# Tuning a Minibinder Against an Anti-Sigma Factor Antagonist

The target is an anti-sigma factor antagonist from Streptosporangiales, or possibly one domain of it. Its site combines several helices with neighboring loops, mixing hydrophobic, polar and charged side chains.

Target sequence: MNVDHGARQWCGETPPPKWPGPSVTATVTTVELKISSQSQADHALVAVRGEIDLYTAPLLHSELVNALDDGATRLVVDMSRVEFCDSTGMNVLLSAMKRSREKDGDLELVAPRPAVMKILEITGLDSVFTVHDSVDALGATVGTAAAK

The 94-residue starting binder: SSFEFDDDFEIDEDRILYALEQMESIARPILEELPDGDDEDDIDVLREILRHMKRGFDRIKPIVEKSGNPSERIIPLLEFLKPLLEKLEEKLNQ

Predicted starting complex, target first:
């Protein structure tokens, strides 16, 4: 009985999925952080869940860099399910923001919880990042980078 | 150029020092500016921050002990941070 039809593994023959579509490549590599990203019309939406700290920040870094390497210039990081983000995580976000700006884009935060917002204030980064209250706020107010 | 993430990402001394130094930079302003028995919503937020920092601190300590020969920079930070976080917990929990 033969299922040998699948002996031809599909390696190298596939058309390039260089498409940054809803690549929920589900890059969960630790139990404490889950990240999904998908391409929208004018940004990559990166939804983050869990805690961003010394152990998990490299996963976030990798996902943000991947989105930029896939062609995004504007990153929107949904922080609504982030329970905590220490200065290590803030450094990852800041590095990605600078990289986005080199491509004439930006990195913007959505709905950081009070603990994350307090850390932003303590570190002085609350005036550096553009912060939105919700994903819905993105559509109408993307205009001028005057979002102080 | 860019930081490259590997599967065998390891916690090295520089990352530990950075994490501990950043815990101090967050905890110290909170302790110095904490008002006595006031804005309860702020207190709850600060309690959440402290809870996460303590967990991070508790995860770092065994890593340092495993290293066998922690550097002269790490031990003083651990010894300084532990009472600092305990004092902050005391003030936040009354």
């Amino acid at each position: 009985m033969n299922v040998d039809h699948g002996a031809r593994q599909w390696c190298g023959e596939t058309p390039p999925p260089k498409w940054p579509g809803p690549s929920v490549t589900a890059t969960v590599t630790t139990v404490e952080l889950k990240i999904s990203s998908q391409s929208q019309a004018d940004h990559a939406l990166v939804a983050v869940r869990g805690e961003i700290d010394l152990y998990t920040a490299p996963l976030l870094h990798s996902e943000l860099v991947n989105a930029l390497d896939d062609g995004a210039t504007r990153l929107v990081v949904d922080m609504s399910r982030v329970e905590f983000c220490d200065s290590t995580g803030m450094n990852v976000l800041l590095s990605a923001m600078k990289r986005s700006r080199e491509k004439d884009g930006d990195l913007e935060l959505v709905a950081p919880r009070p603990a994350v917002m307090k850390i932003l204030e303590i570190t002085g980064l609350d005036s550096v990042f553009t912060v939105h209250d919700s994903v819905d706020a993105l559509g109408a107010t993307v205009g001028t980078a005057a979002a102080k | 150029s860019s930081f490259e993430f590997d599967d065998d990402f390891e916690i090295d001394e520089d990352r530990i020092l950075y994490a501990l130094e950043q815990m101090e930079s967050i905890a110290r302003p909170i302790l110095e500016e904490l008002p006595d028995g006031d804005d309860e919503d702020d207190i709850d937020v600060l309690r959440e921050i402290l809870r996460h920092m303590k967990r991070g601190f508790d995860r770092i300590k065994p890593i340092v002990e495993k290293s066998g020969n922690p550097s002269e920079r790490i031990i003083p930070l651990l010894e300084f941070l532990k009472p600092l976080l305990e004092k902050l917990e005391e003030k936040l929990n009354q």

None of these binders has been made or assayed, so every structure and outcome is computed. Each round applies one mutation to the running best, beginning with the starting binder.

## Round 1: I26V

What happens when I26, in the binder's first helix, becomes the smaller valine?

Prediction: The mutation is expected to help. I26 rests against target I122, whereas V26 only grazes S87, I122 and T123, and the binder shifts. Valine stays hydrophobic with one carbon fewer, which may let the helix settle more comfortably. I26V is carried forward.

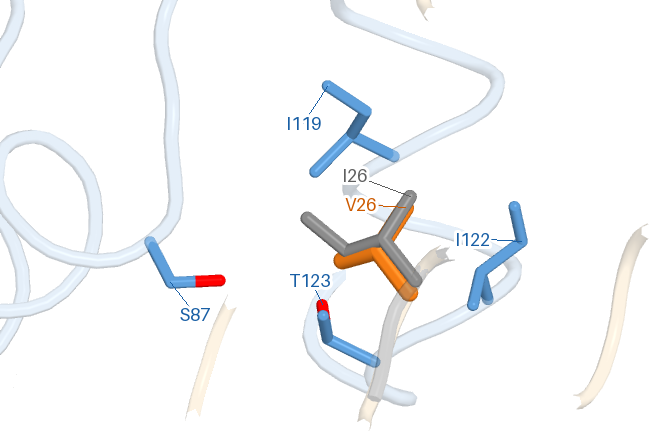
I26V near target S87, I119, I122 and T123, with the old side chain gray, the new one orange and target residues blue. Throughout, dashed lines are the polar contacts of just the one model drawn; the text follows the consensus of the predictions, so the two can differ.

## Round 2: F3Y

Does adding a hydroxyl to the binder's loop residue F3 matter?

Prediction: Binding is expected to stay about the same. F3 lies against target H61, while Y3 finds no lasting partner. The binder moves and its Q22 gains a hydrogen bond to target S87, perhaps offsetting the loss. The running best keeps F3.

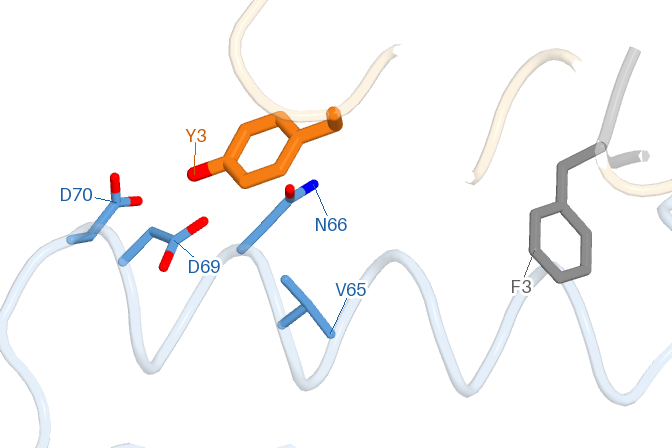
F3Y with target V65, N66, D69 and D70, the old binder overlaid on the new pose.

## Round 3: Y18F

What about removing the hydroxyl from Y18 in the binder's first helix?

Prediction: This is predicted to diminish binding. Y18 contacts target N91, and F18 contacts both S87 and N91 in a shifted pose. Both partners are polar, so they may suit a ring that can hydrogen-bond better than a purely hydrophobic one. Y18 stays.

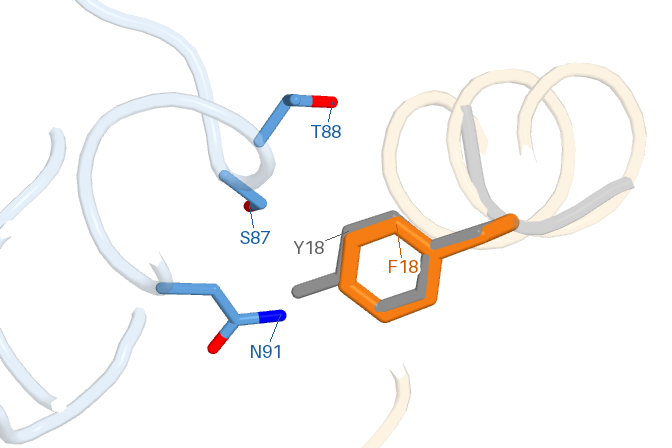
Y18F beside target S87, T88 and N91, the old binder overlaid on the new pose.

## Round 4: H52R

Can arginine replace H52 in the binder's second helix?

Prediction: The swap is expected to hurt badly. H52 hydrogen-bonds to target E51 and nestles against E51 and F84. With arginine, no reliable binding arrangement emerges. A positive charge looks attractive beside glutamate, but the long side chain probably cannot reproduce the compact ring's fit. H52 is retained.

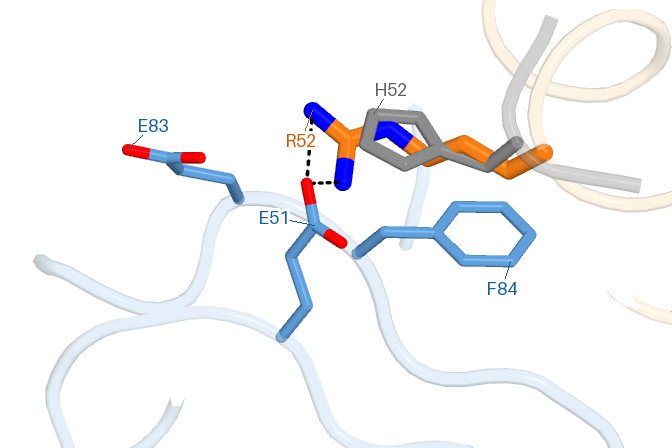
H52R near target E51, E83 and F84.

## Round 5: I63H

How does histidine fare in place of I63, further along the binder's second helix?

Prediction: Binding is predicted to diminish. I63 leans on target Y55, but H63 makes no consistent contact. As the binder moves, its R15 meets target L54, its I49 leaves F84, and its R59 loses a hydrogen bond to Y55's backbone. Y55 seems to prefer a hydrophobic neighbor here, and I63 remains.

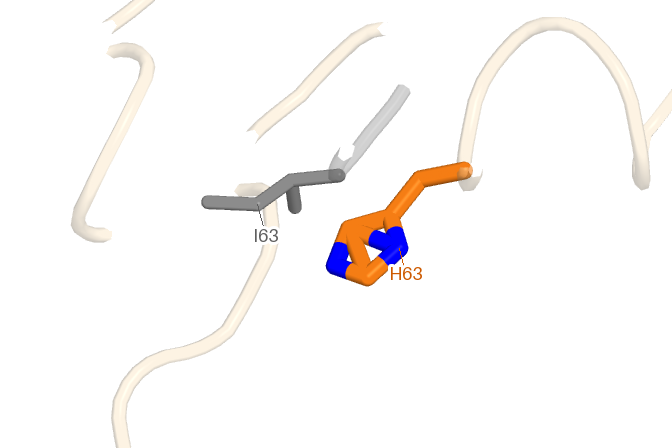
I63H, the old binder overlaid on the new pose, with no target residue close enough to draw.

## Round 6: R15Y

What if R15, in the binder's first helix, becomes tyrosine?

Prediction: A large drop in binding is expected. R15 only brushes target L54, yet the tyrosine variant cannot be placed confidently on the target. So faint a contact does not explain the loss, though a rigid ring may fit poorly where a flexible chain could bend away. R15 is kept.

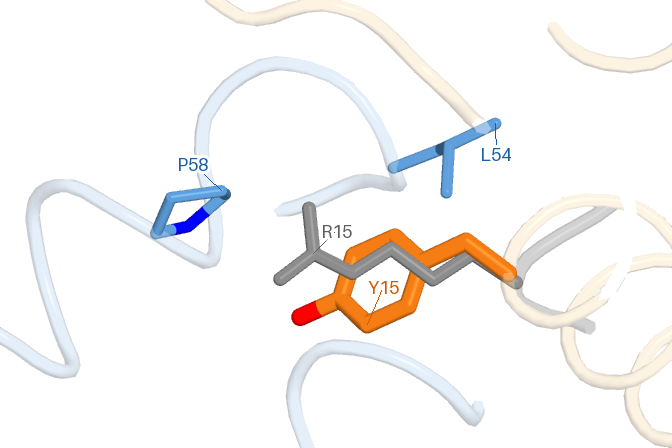
R15Y near target L54 and P58, the variant overlaid on the earlier pose.

## Round 7: I49F

How does phenylalanine compare with I49 in the binder's second helix?

Prediction: I49F is predicted to diminish binding sharply. Isoleucine sits among target F84, A115, K118 and I119, and replacing it leaves the pose uncertain. Both side chains are hydrophobic, so the likely problem is shape: this space may be too tight for a ring. I49 stays.

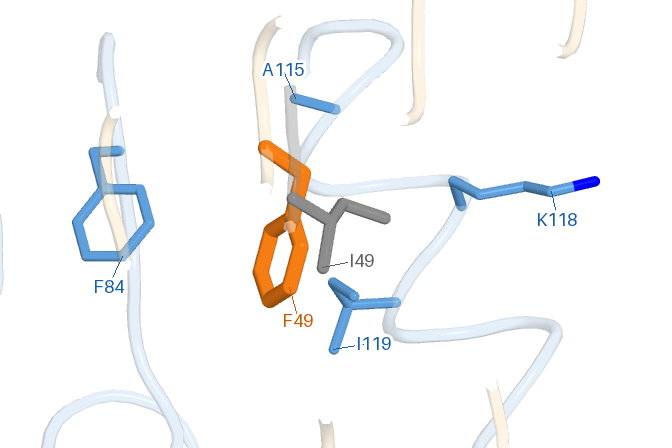
I49F among target F84, A115, K118 and I119.

## Round 8: L46I

Are leucine and isoleucine interchangeable at position 46 of the binder's second helix?

Prediction: The exchange is expected to hurt. Either residue touches target K118, but further along, binder R59 loses its hydrogen bond to the backbone of target Y55, and binder I63 loses contact with Y55. Branching closer to the backbone may subtly alter how the helix lies. L46 is retained.

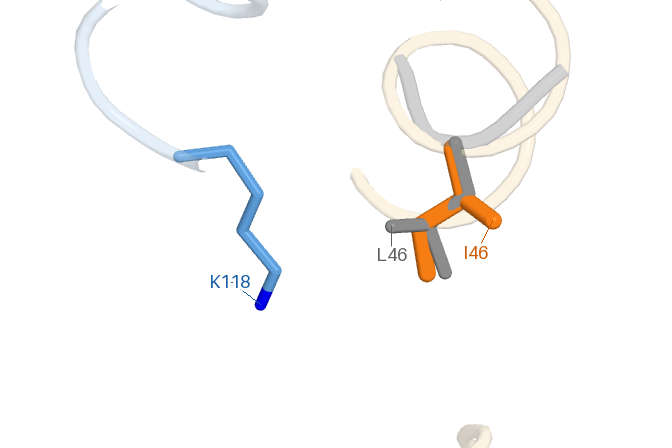
L46I beside target K118.

## Round 9: I11F

What does phenylalanine do in place of the binder's loop residue I11?

Prediction: It is expected to hurt greatly. I11 fits against target L54 and Y55, while the F11 variant has no dependable pose. Hydrophobicity alone appears insufficient, and isoleucine's size and branching probably matter. The running best is unchanged.

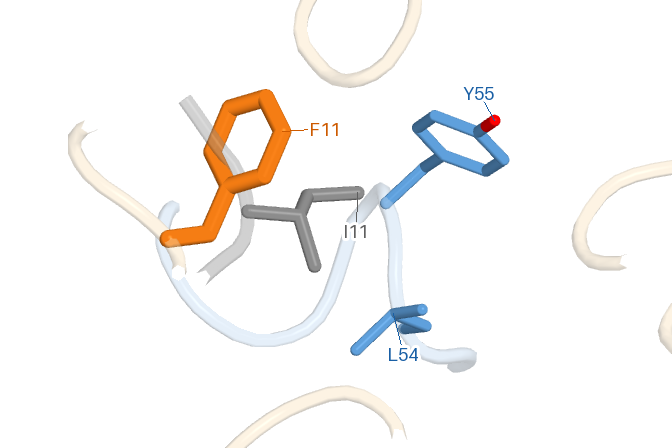
I11F near target L54 and Y55, the variant overlaid on the earlier pose.

## Round 10: G56L

What follows when G56, in the binder's second helix, becomes leucine?

Prediction: This is predicted to boost binding. Glycine has no stable contact, whereas L56 reaches target D53 and Y55. The binder shifts and its I49 leaves target F84. Leucine probably fills empty space, and it also favors a helix more than glycine does. G56L joins I26V in the running best.

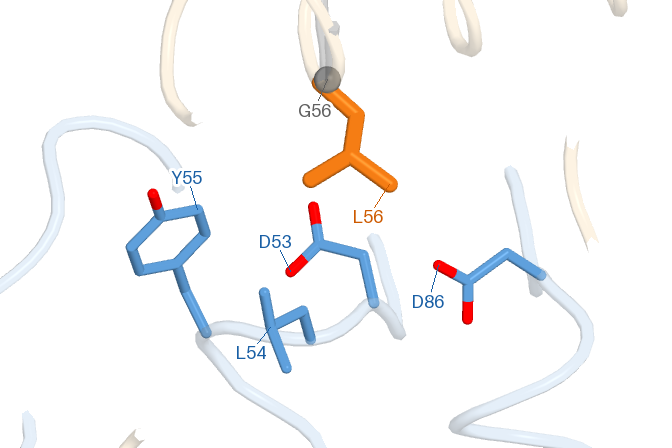
G56L with target D53, L54, Y55 and D86, the old binder overlaid on the new pose.

## Round 11: I30T

Can threonine stand in for I30 in the binder's first helix?

Prediction: The mutation is predicted to diminish binding. I30 presses against target I122, but T30 hardly reaches it and the pose changes. A shorter, more polar side chain presumably covers this hydrophobic spot less well. I30 remains.

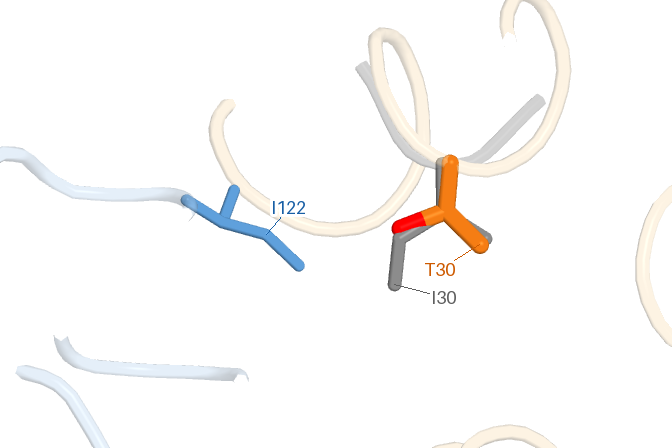
I30T beside target I122.

## Round 12: H52M

How does methionine fare at binder position 52?

Prediction: It is expected to hurt severely. In a shifted pose, M52 still contacts target E51 and F84 but lacks histidine's hydrogen bond to E51. Together with the arginine result, this suggests that the position needs both a compact shape and a well-placed polar group. H52 stays.

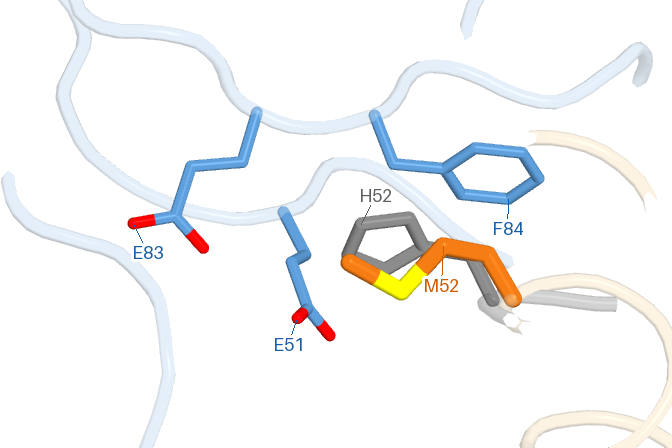
H52M near target E51, E83 and F84.

## Round 13: A19T

What if A19, in the binder's first helix, becomes threonine?

Prediction: A boost in binding is predicted. Alanine merely skims target L54 and T88, while T19 hydrogen-bonds to T88. As the pose adjusts, binder F3 meets target N91, binder M53 meets F84, and binder L56 meets D86. A small hydroxyl-bearing residue seems well matched to T88, though the added packing may contribute. A19T is carried forward.

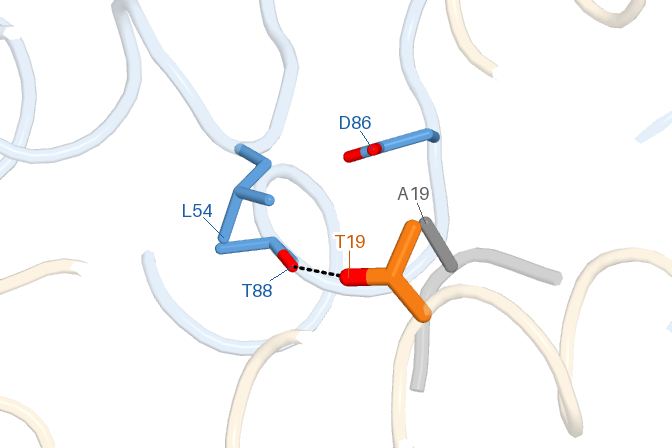
A19T near target L54, D86 and T88.

## Round 14: D44N

Does neutralizing D44 in the binder's second helix make a difference?

Prediction: Little change in binding is expected. Neither aspartate nor asparagine keeps hold of the target here. The binder moves and its E33 loses a salt bridge to target K118, suggesting that this pairing is dispensable. The running best keeps D44.

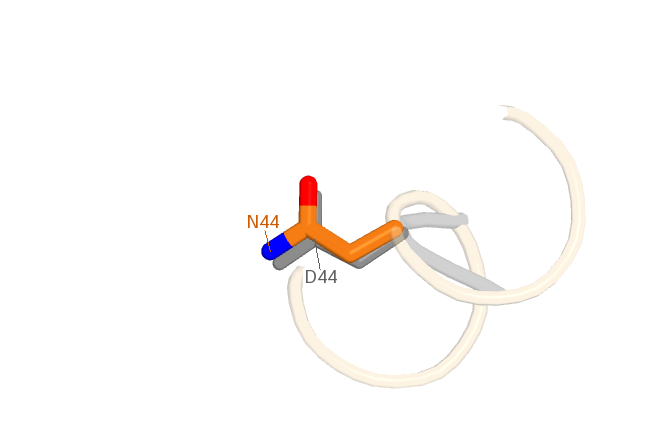
D44N, with no target residue close enough to draw.

## Round 15: I11T

What does threonine do at position 11 of the binder's loop?

Prediction: I11T is predicted to diminish binding greatly. The contacts with target L54 and Y55 vanish, the binder shifts, and its F5 lets go of target A57, P58 and H61. Since phenylalanine also fares poorly, a hydrophobic side chain of isoleucine's size may be what anchors this loop. I11 is kept.

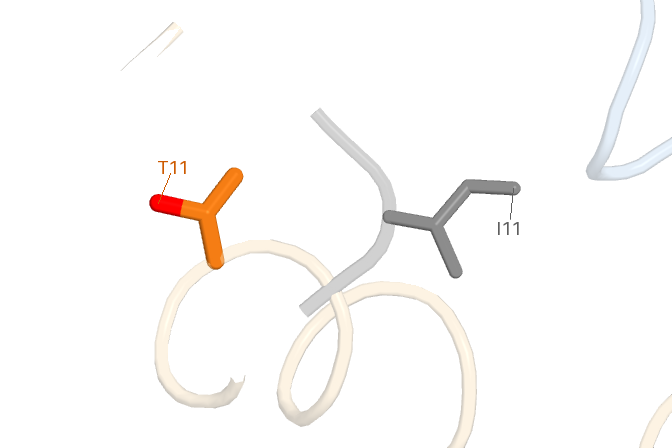
I11T, the old binder overlaid on the new pose, with no target residue close enough to draw.

## Round 16: T19Y

Can tyrosine supply the hydroxyl at binder position 19?

Prediction: This is expected to hurt considerably. T19 hydrogen-bonds to target T88, but the tyrosine variant yields no trustworthy pose. Alanine is tolerated and threonine preferred, so there is probably room only for a small residue. T19 stays.

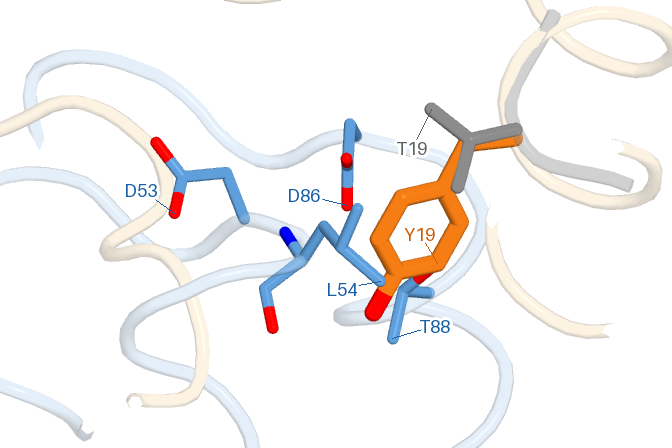
T19Y near target D53, L54, D86 and T88, the variant overlaid on the earlier pose.

## Round 17: D6E

What comes of lengthening the binder's loop residue D6 to glutamate?

Prediction: Binding is expected to be essentially unchanged. D6 grazes target H61, and E6 grazes target G6 and H61. In the shifted pose, binder H52 gains contact with target E83, while binder F5 leaves A57 and P58. These changes may roughly cancel, and D6 is retained.

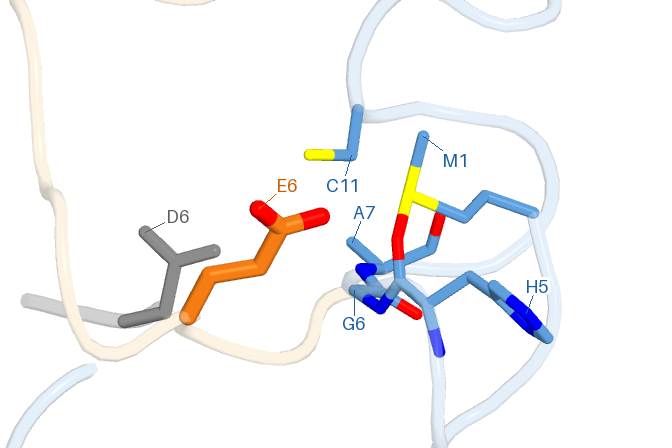
D6E with target M1, H5, G6, A7 and C11, the old binder overlaid on the new pose.

## The overall best design

The best design combines I26V, G56L and A19T. It is predicted to bind far better than the starting binder, with a confidently modelled interface.

Final sequence: SSFEFDDDFEIDEDRILYTLEQMESVARPILEELPDGDDEDDIDVLREILRHMKRLFDRIKPIVEKSGNPSERIIPLLEFLKPLLEKLEEKLNQ

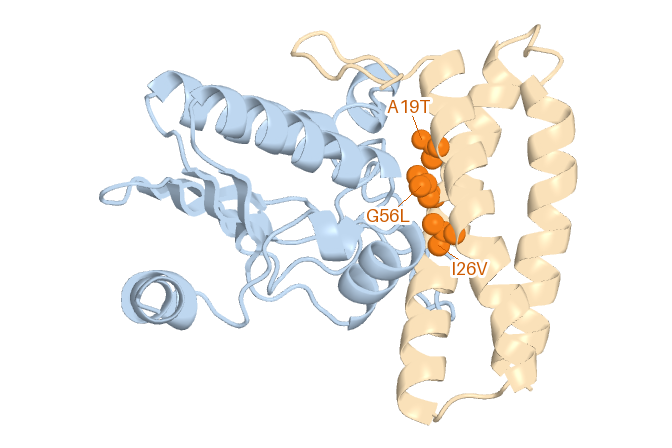
The final complex, with the target pale blue, the binder pale orange and the mutated side chains as orange spheres.

## What this target wants

The predictions favor closely sized hydrophobic side chains on two patches. Around target L54 and Y55, these are binder I11, L56 and I63. Around target A115, K118, I119 and I122, they are binder V26, I30, L46 and I49. Binder F5 and R59 also make contacts, although neither was mutated.

The polar positions are just as particular in the models: histidine at binder position 52 for target E51 and F84, threonine at 19 for target T88, and tyrosine at 18, which hydrogen-bonds to target N91 in the final design.

The predictions argue against bulky rings at binder positions 11, 15, 19 and 49, polar replacements at 11, 30 and 63, isoleucine at 46, and long, flexible substitutes for H52. Conservative mutations at 3, 6 and 44 are expected to matter little.